Biochemist: The target is a bacterial Sel1 repeat family protein: MILADYIAGEEANQRGDRQTAFQEFYAAAQKGDGRAYGKLGSMYLYGLGTKKDYHQAYIWFHMGYLTGERESERFRDAASSMMNRKEYLKAVDAAEIQRVKLNLGTEPPQQMPPKPNR

The starting nanobody is: QVQLQESGGGLVQPGGSLRLSCAASGSSGGPTSMGWYRQTPGNQRELVATIASLGGTYYADSLKGRFTISRENAENTVYLQMNSLKPEDTAIYYCKYSEIDRGLRLYDYWGQGTQVTVSS

Modelled complex:
């Protein structure tokens, strides 16, 4: 029986094995498993199981944002605030390349507007 | 509305070179990325190369080293230099253009395609 990379990442994370969790979430994200995008972004942002990397955090939170993860937009913007303008622009470019590689859509899934409560 | 015009396709001998170009008109702000895809009959379009607005690039693994993507920012024009062409490179090549409009929506636009034929 072969465990899915995302599931293995969650199991490693639950036991505190950050390095294994990072490797499994990275593999899952590279295969297009959208559940891993925000996880991978957080691991780069805080240096969990990997060296802290705001450039990579920006990229993967942006992928999470494009798949509809509400918190990923805020964390993407937090990562951008830790970079100077030149670093930020390079991250924006790299995020566009990653979007194309993953064949992601052009915007988050649209949500129906809430009904007015008038 | 963005319109794309591809050019530079044609018939070439194996080992030859072609340079494709794609010019965008009607854009309000310029692209987030431009790129090239190709398609053979009965198959889905496949990514060849992409260039982002600040020059970041990606190439499909099977084509690395033979093709070079570049862009002319002032003209919203993207180029694909294709060297060492092989018969399996025969396809219709499509330009793709992505931009964010003023409503913060990302749009993808496609060209009409240009035929590349590599034949002995």
């Amino acid at each position: 029986m072969i465990l899915a990379d995302y599931i293995a990442g969650e199991e490693a994370n639950q036991r505190g094995d950050r390095q294994t969790a990072f490797q499994e979430f990275y593999a899952a994200a590279q295969k297009g498993d959208g559940r891993a995008y925000g996880k991978l972004g957080s691991m780069y942002l805080y240096g969990l199981g990997t060296k802290k990397d705001y450039h990579q955090a920006y990229i993967w939170f942006h992928m999470g944002y494009l798949t509809g993860e509400r918190e990923s937009e805020r964390f993407r913007d937090a990562a951008s605030s830790m970079m100077n303008r030149k670093e930020y622009l390079k991250a924006v470019d790299a995020a566009e390349i990653q979007r194309v590689k993953l064949n992601l859509g052009t915007e988050p899934p649209q949500q129906m507007p809430p009904k007015p409560n008038r | 509305q963005v319109q794309l015009q591809e050019s530079g396709g044609g018939l070439v001998q194996p080992g030859g070179s072609l340079r494709l170009s794609c010019a965008a008109s009607g854009s309000s702000g310029g692209p987030t990325s431009m790129g090239w895809y190709r398609q053979t009959p009965g198959n889905q379009r496949e990514l060849v190369a992409t260039i982002a607005s600040l020059g970041g690039t990606y190439y499909a693994d099977s084509l690395k080293g033979r093709f070079t993507i570049s862009r002319e920012n002032a003209e919203n024009t993207v180029y694909l230099q294709m060297n060492s062409l092989k018969p399996e490179d025969t396809a219709i090549y499509y330009c793709k253009y992505s931009e964010i409009d003023r409503g913060l929506r990302l749009y993808d636009y496609w060209g009409q395609g240009t035929q590349v034929t590599v034949s002995s």

All structures and binding effects here are computed, not measured, and may be mistaken.

Do the binder substitutions S28D, T32V and G56S loosen its hold?

Structural biologist: No, the predicted hold becomes firmer. S56 keeps glycine's backbone hydrogen bond to target D93, adds another, and packs against target I97. V32 loses threonine's bond to target E96, and position 28 makes no steady contact either way. The binder shifts, gaining contacts with target Y88 and K90 while losing others, so credit is hard to assign. This mutant becomes the template for further substitutions.

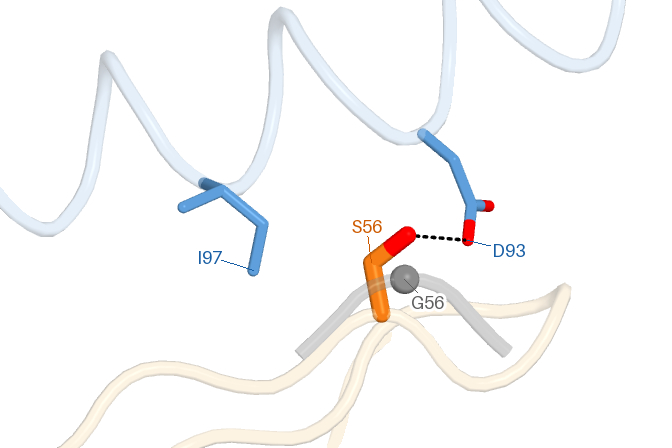
G56S beside target D93 and I97, with the old side chain gray, the new one orange and target residues blue. The close-ups each come from a single predicted structure, whose polar contacts are dashed; the text follows the consensus of the predictions, so the two can differ.

Biochemist: How does S53R, S56F, I100T, L106I stack up against the template?

Structural biologist: Far behind in predicted binding, with no reliable pose. Binder S53 and S56 both hydrogen-bond to target D93, and bulky replacements may crowd it.

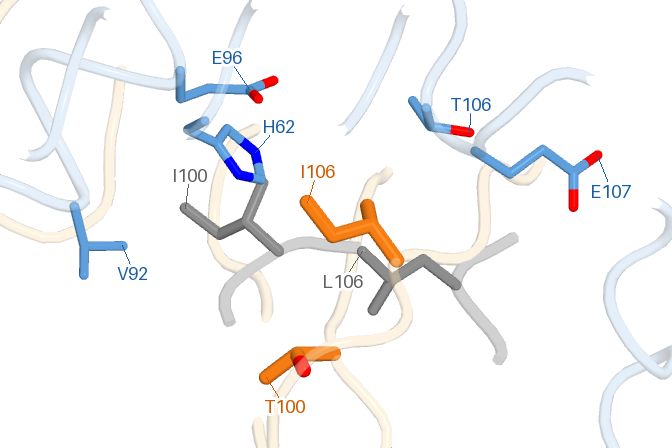
L106I and I100T near target H62, V92, E96, T106 and E107.

Biochemist: Does S56R with T57P bind more tightly than the template?

Structural biologist: No, it is predicted to bind far less tightly, and its placement is uncertain. Arginine could complement target D93 in charge, but may not fit where serine does. Proline could also distort this loop, CDR2.

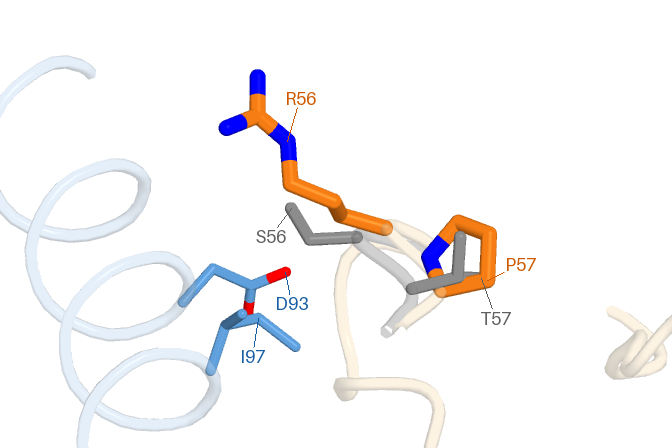
S56R and T57P overlaid on the template's pose, with target D93 and I97.

Biochemist: How does L54D, S56Y, Y58H, D101N compare in affinity?

Structural biologist: It falls far short in the prediction, without a clear binding mode. All four original residues contact the target. L54 lies against target L89, K90 and D93, where aspartate might sacrifice packing and repel D93.

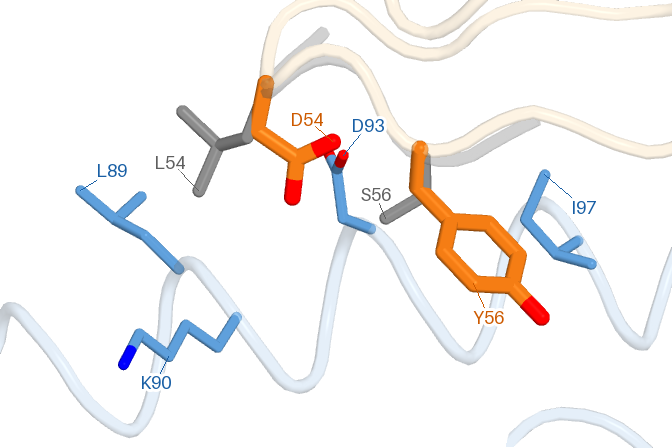
L54D and S56Y overlaid on the template's pose, with target L89, K90, D93 and I97.

Biochemist: Do S33G, E99D, D101E and R105E weaken the hold?

Structural biologist: Yes, the modelled hold is greatly reduced. In the template, S33 hydrogen-bonds to target E96 and D101 to target Y88. Without a dependable mutant structure, the cause stays open.

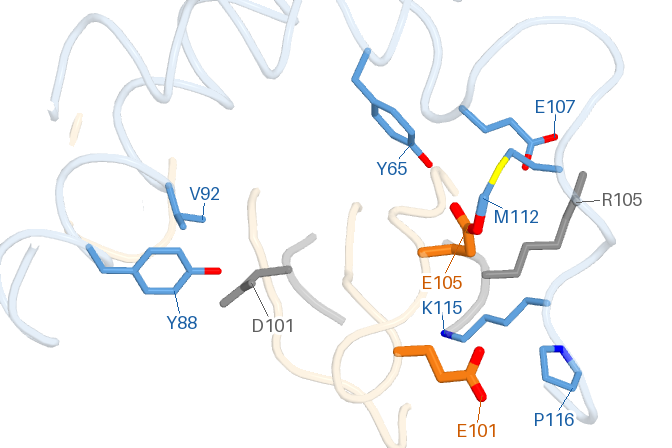
R105E and D101E among target residues including Y65, Y88, V92 and E107.

Biochemist: Where does S33G, T57A, L106F stand against the template?

Structural biologist: Far behind, as computed, with no settled pose. Besides the S33 bond, this mutant puts at risk the packing of L106 against target E107. No single substitution can be blamed.

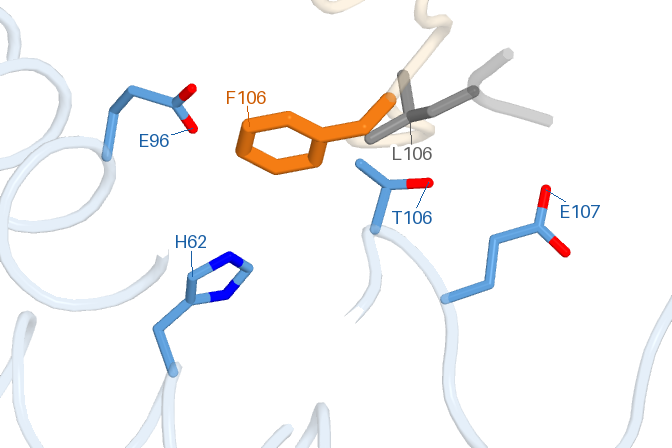
L106F with target H62, E96, T106 and E107.

Biochemist: Does I100F alone bind more tightly?

Structural biologist: No, predicted binding is far weaker. I100 rests against target E96, and the mutant cannot be placed reliably. Perhaps its loop, CDR3, cannot accommodate the ring as arranged in this template.

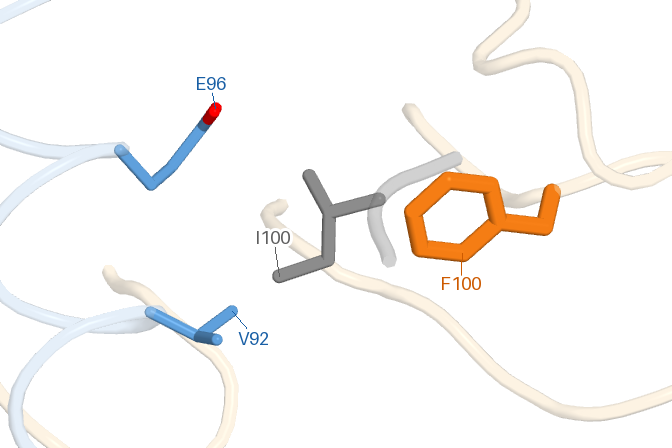
I100F overlaid on the template's pose, with target V92 and E96.

Biochemist: How does the affinity of Y58L compare?

Structural biologist: It is expected to fall far short, and no convincing complex emerges. The binder's tyrosine lies against target I97 and K101, and this template may depend on that broad contact.

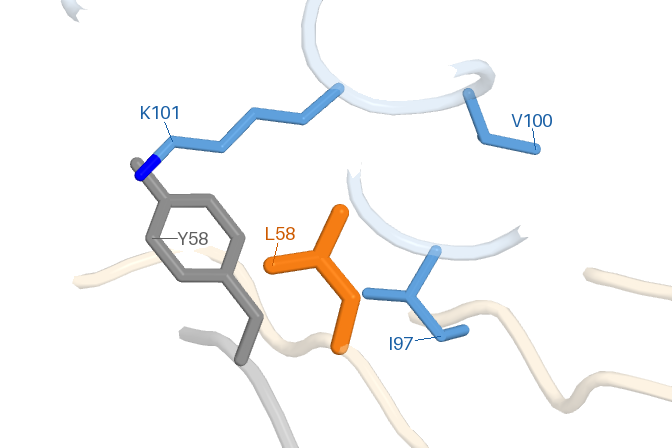
Y58L with target I97, V100 and K101.

Biochemist: Does A52N reduce the hold?

Structural biologist: Yes, the predicted hold drops sharply, leaving the pose uncertain. A52 tucks its methyl group against target D93 and E96, probably with little room for asparagine.

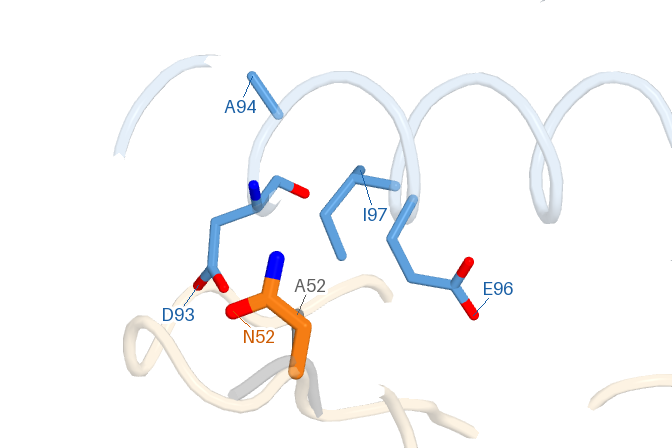
A52N overlaid on the template's pose, with target D93, A94, E96 and I97.

Biochemist: How does S98F with E99R stack up?

Structural biologist: Far behind in modelled binding, with no trustworthy pose. Both original residues only graze the target. Added bulk, or positive charge near target R99, might be responsible.

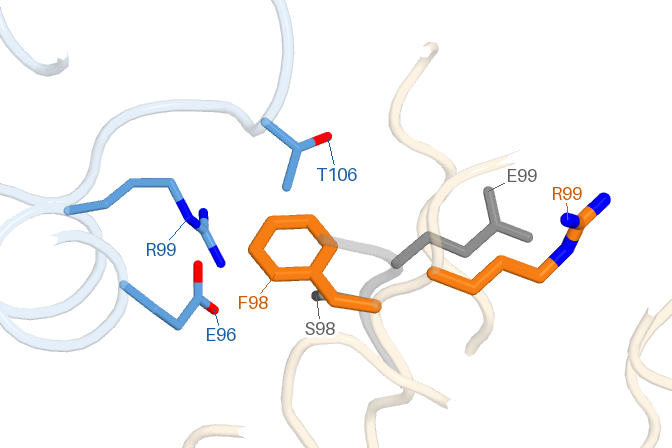
S98F and E99R overlaid on the template's pose, with target E96, R99 and T106.

Biochemist: Is S33H, S53Y, D101V a tighter binder?

Structural biologist: No, a far weaker one by prediction, and its position is unresolved. Rings replace small serines beside target E96 and D93, possibly crowding the helix, while valine's side chain cannot hydrogen-bond to target Y88.

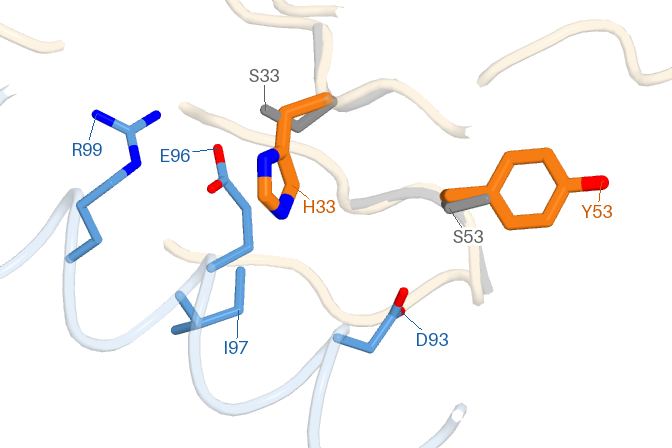
S33H and S53Y overlaid on the template's pose, with target D93, E96, I97 and R99.

Biochemist: How does S33Y, L54N, D101V compare in affinity?

Structural biologist: Its computed affinity falls far short, with no clear docking. Polar asparagine may replace leucine poorly against target L89 and K90, though the bonds to target E96 and Y88 are also at stake.

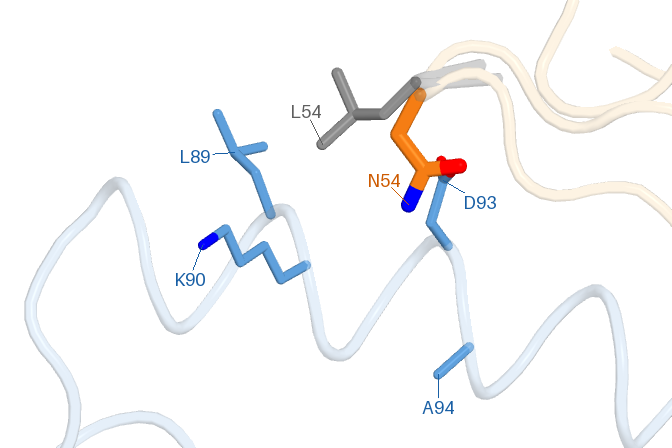
L54N with target L89, K90, D93 and A94.

Biochemist: Does L104R loosen the hold?

Structural biologist: No, the predicted hold becomes much firmer. Leucine and arginine both merely brush target E107, so the contacts don't explain it. Arginine may better suit an exposed spot near an acidic residue. This mutant becomes the template.

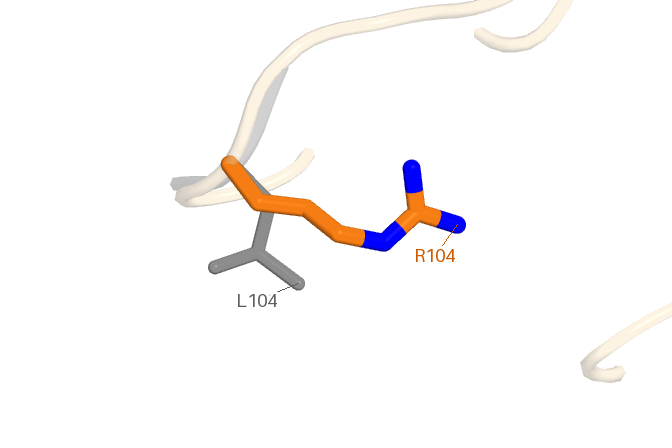
L104R, with no target residue close enough to draw.

Biochemist: How does S53I with Y58L stack up against that template?

Structural biologist: Roughly level in predicted binding, so neither is kept. I53 preserves the backbone bond to target D93, although S56 loses its own. L58 covers target I97 and K101, as tyrosine does, and adds target V100. The earlier cost of Y58L apparently depends on the surrounding sequence.

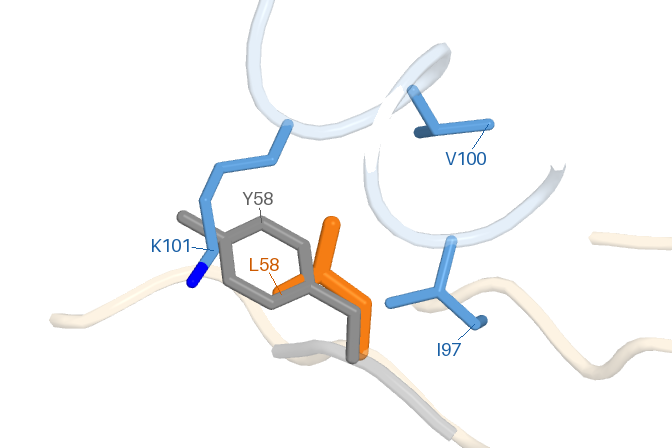
Y58L beside target I97, V100 and K101.

Biochemist: Does G30L, S53I, Y58L, I100F bind more tightly?

Structural biologist: Yes, more tightly in the prediction, and all four enter the template. The pose shifts, and F100 packs against target H62 and V92, whereas isoleucine meets target E96. Binder I53 and V32 also reach V92, suggesting a hydrophobic cluster. L58 contacts target V100 and K101, and L30 only skims target Y88. S98 gains a hydrogen bond to target R99, while D101 lets go of target Y88. So two substitutions that fare badly alone are accommodated in this setting.

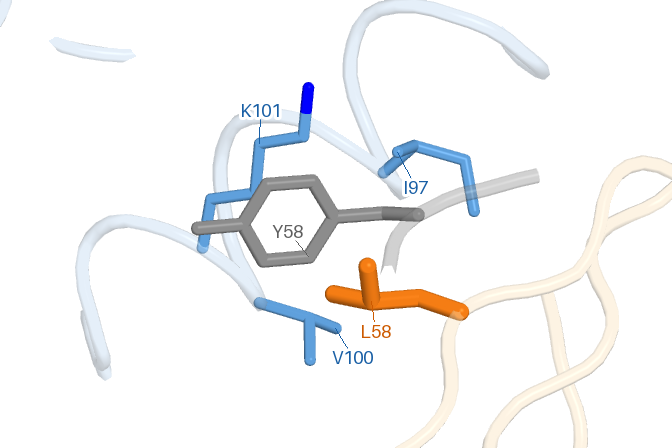
Y58L alongside target I97, V100 and K101.

Biochemist: How does V32M, S56H, L58W compare in affinity?

Structural biologist: It falls far short as modelled, with no reliable pose. All three enlarge residues already in contact with the target helix between V92 and K101, so overpacking is plausible.

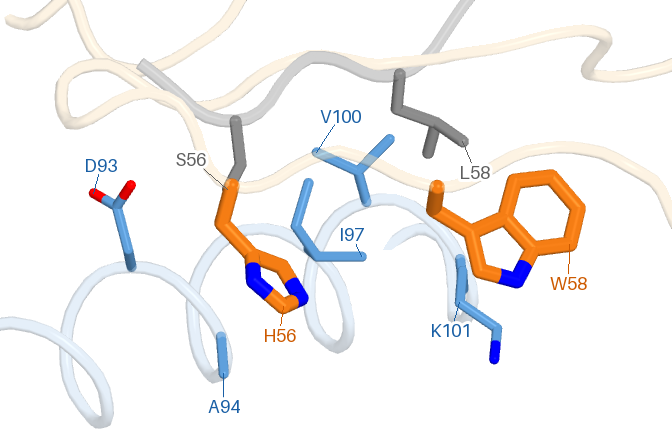
S56H and L58W with target D93, A94, I97, V100 and K101.

Biochemist: Do S33G and G103R reduce the hold?

Structural biologist: No, the computed hold becomes firmer, and both join the template. G33 gives up serine's hydrogen bond to target E96, and R103, like glycine, hardly reaches target E73 and R76. The benefit may be indirect: binder R105 now packs against target Y65 and E73, and L58 against target I97.

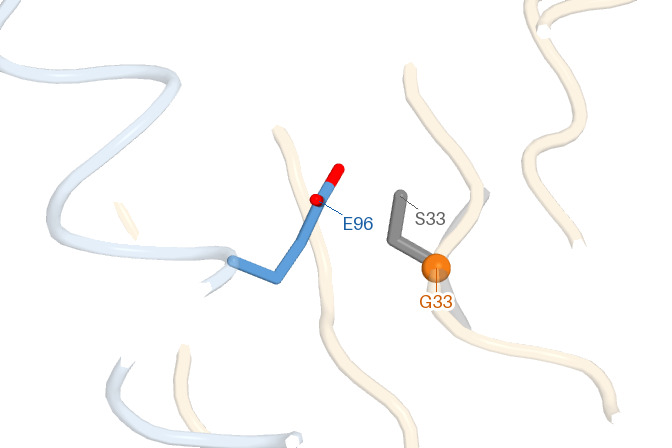
S33G beside target E96.

Biochemist: Where does L54E, S98K, F100W, L106T stand?

Structural biologist: Far behind in predicted binding, with its placement in doubt. E54 would bring like charge to target D93, as would K98 to target R99. The packing of F100 on target H62 and V92, and of L106 on target L66, may suffer too.

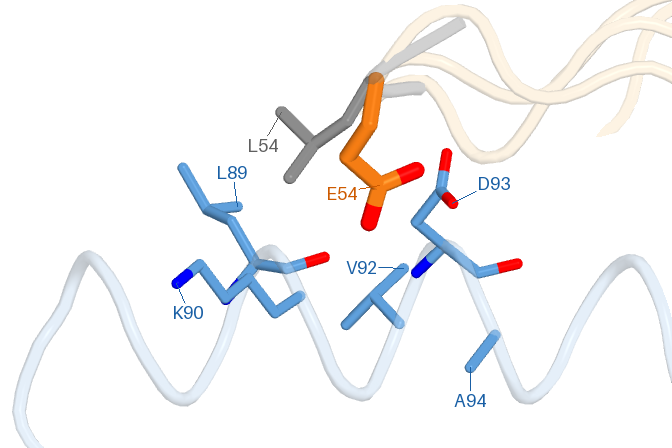
L54E overlaid on the template's pose, with target L89, K90, V92, D93 and A94.

Biochemist: Does S56F with Y107H bind more tightly?

Structural biologist: No, far less tightly by prediction. F56 packs against target D93 and I97 but lacks serine's hydrogen bond. Binder G55 also loses its backbone bond to D93, and I53 its packing on target V92 and D93. Position 107 is peripheral either way, so a disturbed CDR2 seems the likelier cause.

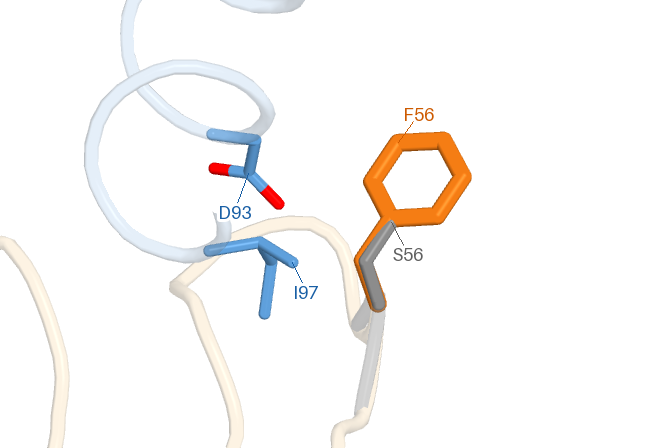
S56F with target D93 and I97.

Biochemist: Which design comes out best overall?

Structural biologist: The template carrying S28D, G30L, T32V, S33G, S53I, G56S, Y58L, I100F, G103R and L104R, which is predicted to bind far better than the start: QVQLQESGGGLVQPGGSLRLSCAASGSDGLPVGMGWYRQTPGNQRELVATIAILGSTLYADSLKGRFTISRENAENTVYLQMNSLKPEDTAIYYCKYSEFDRRRRLYDYWGQGTQVTVSS

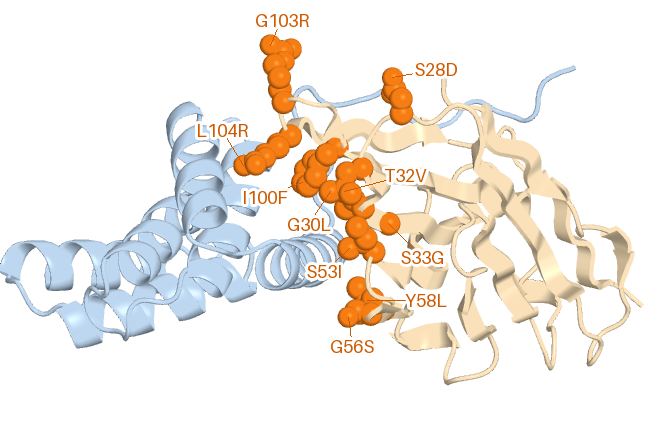
The final complex, with the target pale blue, the binder pale orange and side chains that differ from the start as orange spheres.

Biochemist: What does this target want from a binder?

Structural biologist: The predictions favor a CDR2 that cups target D93 with backbone hydrogen bonds from binder positions 53 to 55, flanked by a small alanine at 52 and a hydrogen-bonding serine at 56. Around it they favor hydrophobic side chains: V32, I53 and F100 on target V92, L54 on target L89 and K90, and L58 on target I97, V100 and K101.

CDR3 supplies polar partners in the final model. R104 hydrogen-bonds to target R76 and S80, R105 forms a salt bridge with target E73, and S98 and D108 engage target R99. L106 adds packing on target L66, and the framework rests against target M112 and P113.

The predictions disfavor asparagine at binder position 52. They also argue against bulk at 56 or 98 and polar or acidic residues at 54, though those appear only alongside other substitutions. Leucine at 58 and phenylalanine at 100 are favored only in combination with other changes, so a substitution is best judged in the sequence that will carry it.